Target, an HU domain-containing protein from Bacteroidota: MSLRYRITKRNNSLKNNTEQYILQAVNTGTIELDYISKLISEECSLHEVDVKAVLIALGLKLEFFLTDGKIVELGDIGRFKMGFNGTASNDPNTLTPKRNIKKYHINYQPSKKLKQRLKAGVDTYKEGRRG

Starting design, a 75-residue minibinder: SNEDKIASYTLQLLQMAKAAAVLYSQLESIEDSGDDSKDAKKEKKRLKAAIKAANKAINKQMSKIMDALERLRNQ

Here is the predicted structure of the unmutated complex.
């Protein structure tokens, strides 16, 4: 398992015109639903249709529990929760959701375990031809 | 179909969550290191902006899932 990278110029020119270079991850392809479903089907002895049904059910449960105000924790992936933004008032007695909530949104936070695994790193290789 | 869209959008949401987790991990590494140099402060600012953008994209993706579910209900 390996991650391709390239070297790119970073220019933070607002205060400092010093040329710096950084590593940047390079995506080597896109993996689509049908391919993932086929792989899972082969590894877990499930039909592809059943894999797709599980993904549909997950989407439904995310909507159901998040709109019910629950935090949805998906194991190592982390947690999702619904919140909102709105307008303030000097008088708490004038606050209502209809008047003062402007936009609902979903927030994501990774699990501690996932962050720790990602800190350990992954194998990398440089973009380009290998000699 | 609406079912295929929901499945695809949900898978993409999980992929987007993992990509965001990389950014959180990188930020935590700098914060845990205690490095408060100007270069470290600039990188933290960049990561915070990238995390904000990633969460905005996750929020949009969840909206796509909800819209597709609503369309399925209304067939």

The site combined a helical face of the target, including Leu33, Ile36, Ile56, Gly59 and Glu63, with strands carrying Phe80, Ile106 and Tyr108 and a helical stretch from Leu114 to Lys119. The binder laid two helices across it. All structures and outcomes here were computed rather than measured, so they amount to predictions of binding.

Trial 1, D39H, scored level with the starting design. Binder Asp39, in helix 2, had only grazed target Gln20, and histidine found no lasting partner, so little was apparently at stake there. The start remained the current lead.

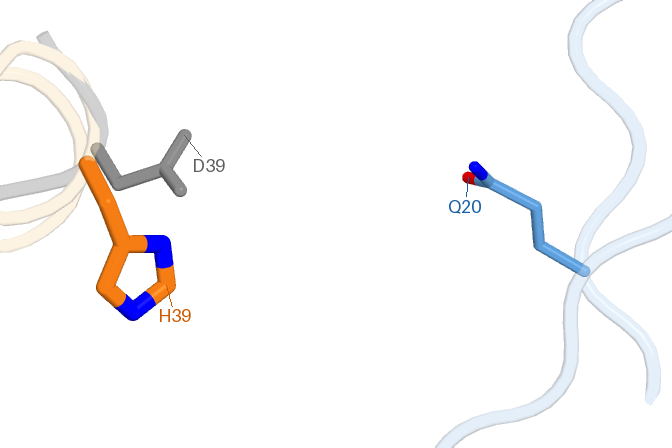
D39H near target Gln20, with the old side chain in gray, the new one in orange and target residues in blue. In every panel, a dashed line is a polar contact in that particular model; the text goes by what most predictions agree on, which may be fewer bonds.

Trial 2, A17P+N55Q, came out far behind in the prediction. Binder Ala17 had rested against target Phe80 and Tyr108, its backbone hydrogen-bonding to the latter, while binder Asn55 had bonded to the Tyr108 backbone. The variant could not be placed reliably. Proline lacks the amide hydrogen that a helix uses and may have distorted helix 1, but this trial did not separate the swaps.

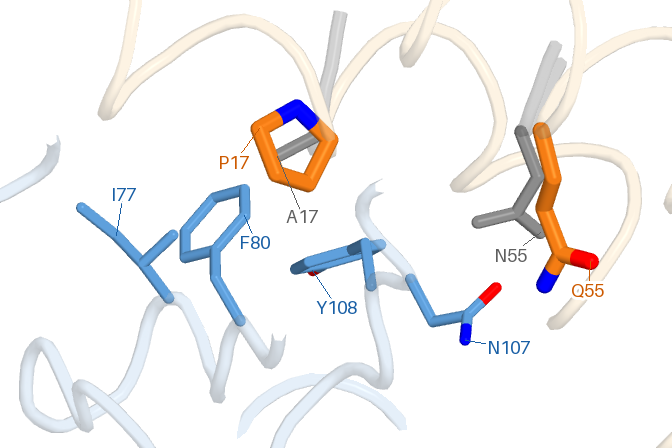
A17P+N55Q overlaid on the earlier pose, with target Ile77, Phe80, Asn107 and Tyr108.

In trial 3, L69N scored above the start. Binder Leu69, late in helix 2, had lain against target Leu60 and Glu63. Asparagine kept the Leu60 contact and added hydrogen bonds to Glu63 and the backbone of target Gly59. An amide probably suited these polar groups better than a hydrocarbon did. This variant became the current lead.

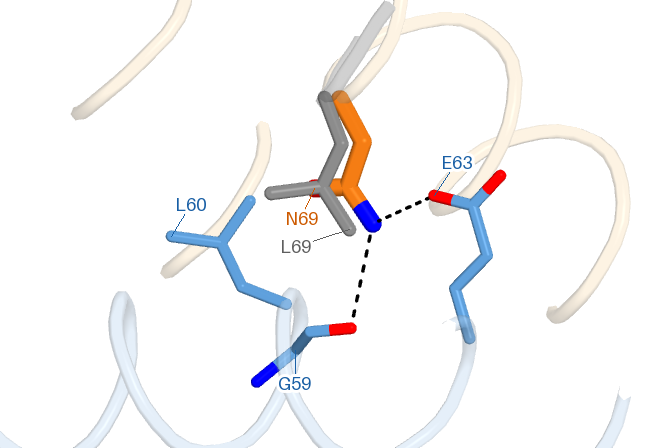
L69N with target Gly59, Leu60 and Glu63.

A21N, in trial 4, fell behind the current lead. Binder Ala21 in helix 1 had nestled against target Pro110 and Leu114. Asparagine left Pro110, hydrogen-bonded to target Tyr108 and touched Leu114 and Leu118, while binder Leu14 reached target Ile77. However, binder Ser25 lost its contact with target Lys115 and its bonds to the Lys115 and Lys119 backbones. The larger residue may have shifted the helix at its neighbor's expense.

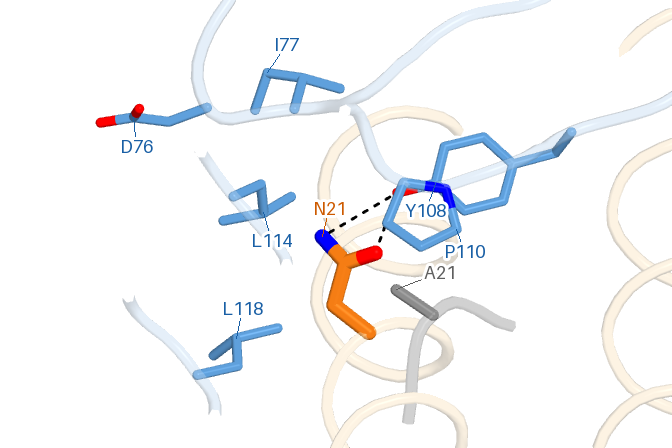
A21N among target Tyr108, Pro110, Leu114 and Leu118.

Trial 5, K42Q+R73N, scored far below the current lead. In helix 2, binder Lys42 had only skimmed target Arg10, Lys15 and Gln20, whereas binder Arg73 had formed a salt bridge with target Glu63. Losing that charge pair was a plausible cause, though the swaps came together and no dependable structure emerged.

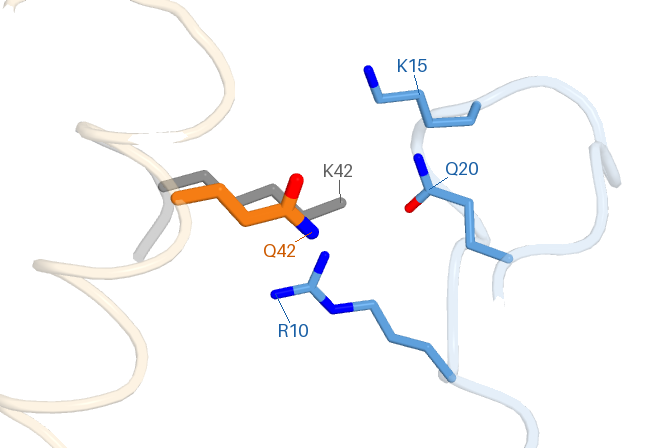
K42Q overlaid on the earlier pose, near target Arg10, Lys15 and Gln20.

With I6V in trial 6, the prediction hardly moved. Binder Ile6, early in helix 1, had touched target Ile56 and Gly59. The shorter valine retained Ile56, and binder Leu72 picked up target Leu60. Either branched hydrophobic residue seemed adequate, and Ile6 stayed.

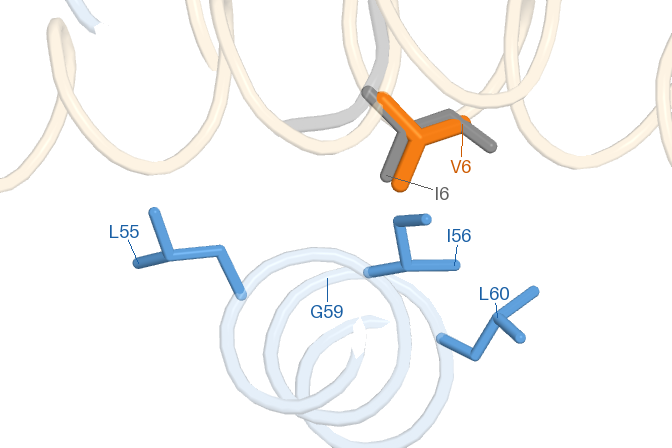
I6V beside target Leu55, Ile56, Gly59 and Leu60.

Trial 7 combined L11I+M66Y and finished far behind. Binder Leu11 had fitted against target Leu33 and Ile36, and binder Met66 against target Glu63. Isoleucine branches closer to the backbone, and tyrosine is bulkier and stiffer than methionine, so either could have spoiled the fit. The modelled complex was too uncertain to tell which.

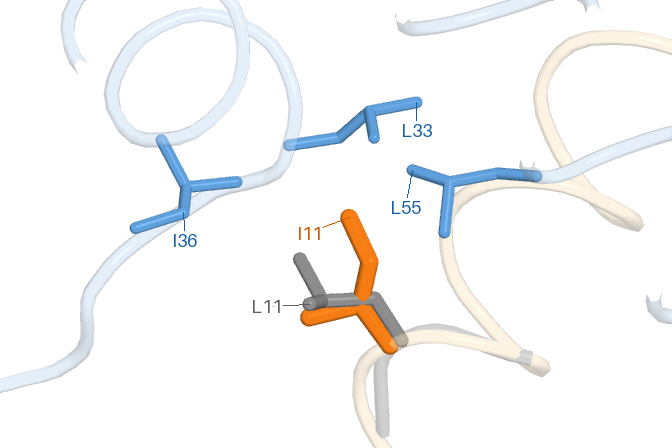
L11I overlaid on the earlier pose, with target Leu33, Ile36 and Leu55.

Trial 8, K42Q+R73K, scored below the current lead. Binder Gln42 settled against target Arg10 and Leu14, but binder Lys73 did not maintain arginine's salt bridge to target Glu63. This variant differed from that of trial 5 only at position 73, so lysine was less costly there than asparagine. Positive charge alone seemed insufficient for the bridge, which may have needed arginine's reach and broad guanidinium group.

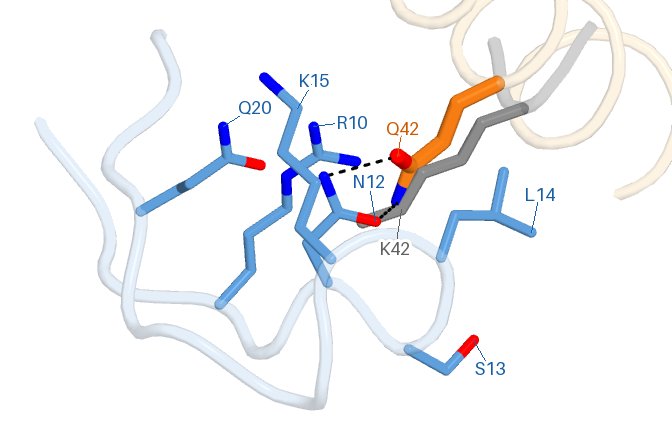
K42Q with target Arg10, Leu14, Lys15 and Gln20.

In trial 9, T10L came out far behind in the prediction. Binder Thr10 had sat against target Leu58 and Gly59, and the leucine variant had no trustworthy placement. Glycine has no side chain and lets a neighboring helix approach closely, which probably left too little room for leucine.

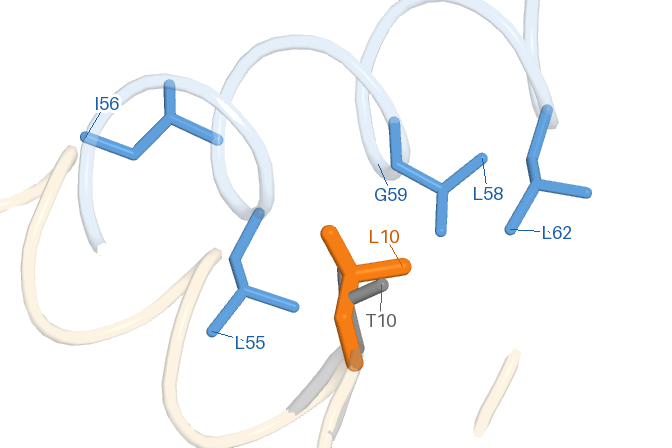
T10L overlaid on the earlier pose, facing target Leu55, Leu58, Gly59 and Leu62.

S8Y+D32Y, trial 10, landed far below the current lead. Toward opposite ends of helix 1, binder Ser8 had brushed target Leu33 and binder Asp32 had made a salt bridge with target Lys119. The swaps added bulk and removed that acid. Either could have mattered, and the prediction offered no firm arrangement to inspect.

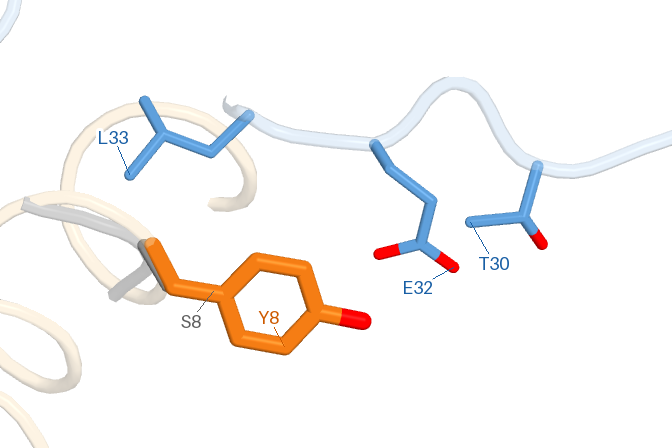
S8Y near target Thr30, Glu32 and Leu33.

Trial 11, S25L, came out behind. Binder Ser25 had touched target Lys115 and hydrogen-bonded to the backbones of Lys115 and Lys119. Leucine leaned on target Leu118 and Lys119 instead, and binder Leu14 gained target Ile77, but binder Glu28 and Asp32 lost their salt bridges to Lys119. The bulky side chain seemed to displace that lysine from its acidic partners.

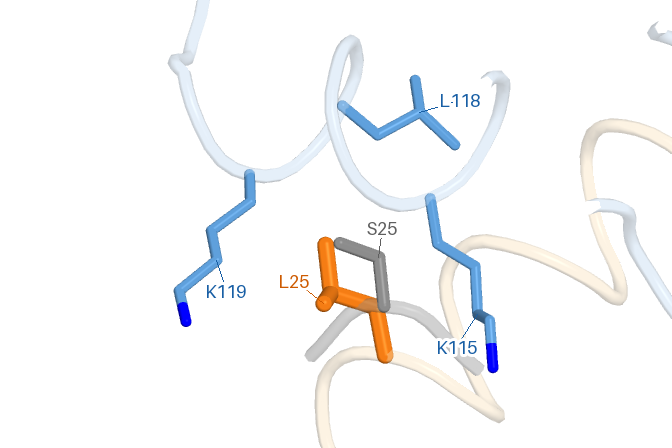
S25L with target Lys115, Leu118 and Lys119.

In trial 12, K42E scored about even with the current lead. Binder Lys42 had made only glancing contacts, while glutamate formed a salt bridge with target Arg10. The contacts did not explain why the better charge match brought no gain, and the swap was not kept.

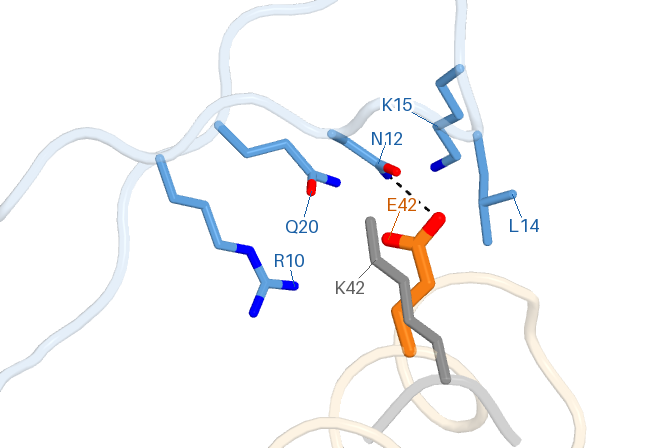
K42E near target Arg10, Leu14, Lys15 and Gln20.

Trial 13, A21E+N59Y, fell far behind. Binder Ala21 had occupied the space by target Pro110 and Leu114, while binder Asn59 had touched target His105 and hydrogen-bonded to the Ile106 backbone. No convincing complex was predicted. A charge in a tight nonpolar spot, the replacement of a bonding amide by a large ring, or both could have been responsible.

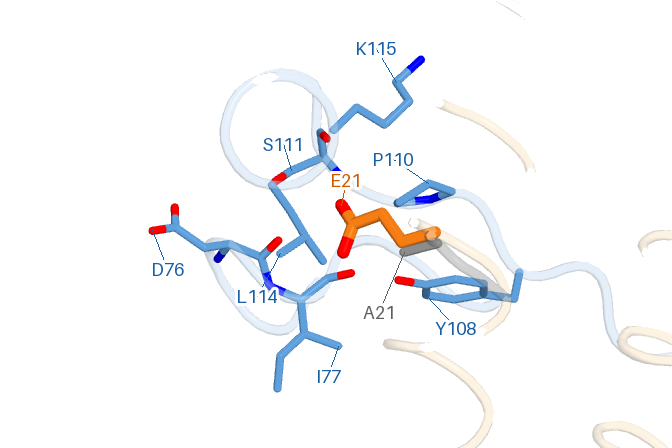
A21E overlaid on the earlier pose, among target Tyr108, Pro110, Leu114 and Lys115.

N55Q alone, in trial 14, came out ahead in the prediction. In the current lead, binder Asn55 had made only faint contact with target Ile106 and Tyr108. Glutamine lay against Tyr108 and hydrogen-bonded to its backbone, although binder Tyr24 gave up its own bond to that backbone. The extra methylene apparently supplied useful reach. N55Q was carried forward with L69N, and the result pointed to proline as the likelier problem in trial 2.

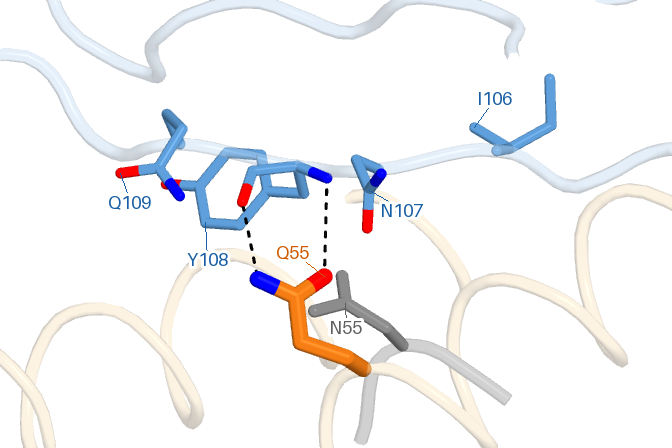
N55Q beside target Ile106, Asn107, Tyr108 and Gln109.

Trial 15, L11G+L14R, scored far below the new lead. Binder Leu11 had covered target Leu33 and Ile36, and binder Leu14 had been loosely adjacent to target Leu58, Leu74 and Ile77. The variant's position on the target was unresolved. Glycine removed a hydrophobic side chain and arginine brought charge into oily surroundings, so both were plausible liabilities.

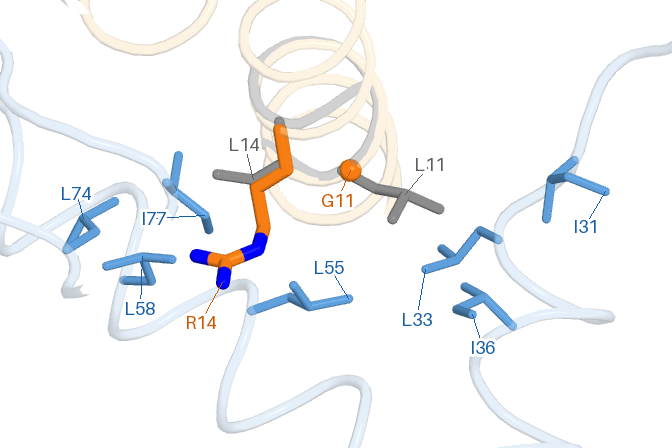
L11G+L14R overlaid on the earlier pose, with target Leu33, Ile36, Leu58, Leu74 and Ile77.

In trial 16, K18Q+S25A scored above the current lead. Binder Lys18 had scarcely reached target Met1 and Leu118, and glutamine held no steady contact. Binder Ala25 lost serine's hydrogen bonds but stayed against target Lys115 and Leu118, while binder Tyr24 gained packing against target Gln109. Alanine's preference for helices may have helped, as may removing a positive charge near a lysine-bearing surface. Neither swap was tested alone, and both were kept.

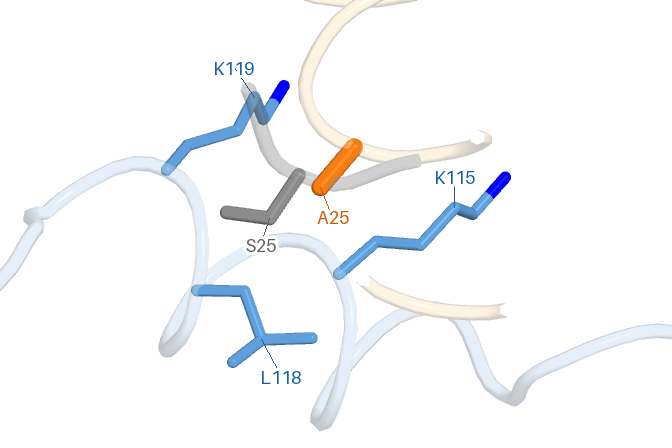
S25A with target Lys115, Leu118 and Lys119.

The best design overall carried K18Q+S25A+N55Q+L69N and came out far ahead of the start, with a confidently predicted interface.

Final design: SNEDKIASYTLQLLQMAQAAAVLYAQLESIEDSGDDSKDAKKEKKRLKAAIKAAQKAINKQMSKIMDANERLRNQ

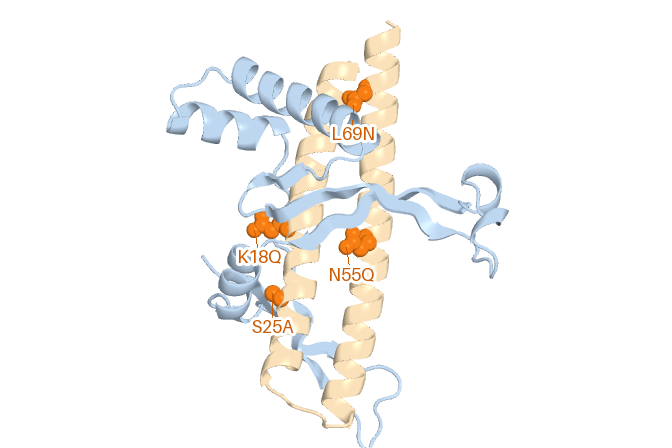
The whole final complex, with the target in pale blue, the binder in pale orange and side chains that differ from the start as orange spheres.

Along binder helix 1, the predictions favored hydrophobic coverage with small residues wherever the target came close. That meant isoleucine or valine at position 6 against target Ile56, Leu11 against target Leu33 and Ile36, and the compact Thr10 opposite target Gly59. Binder Ala17, Ala21 and Ala25 fitted the surface running from target Tyr108 to Leu118, and small size seemed to matter more at position 25 than hydrogen bonding. The binder's acidic Glu28 and Asp32 complemented the target's Lys115 and Lys119 patch.

On helix 2, the predictions favored polar groups of suitable length around the nonpolar Ile58, Met62 and Ile65. Binder Gln55 and Asn59 bonded to the target backbone at Tyr108 and Ile106, binder Asn69 to target Gly59 and Glu63, and binder Arg73 paired with Glu63. Peripheral binder positions 39 and 42 offered no predicted gain from the swaps tried. The clearest thing to avoid was extra bulk at binder positions 10, 21 and 25. Less certainly, because the evidence came from paired swaps, the predictions also disfavored proline or glycine within helix 1, charges facing hydrophobic patches, and giving up the salt bridges to target Glu63 and Lys119.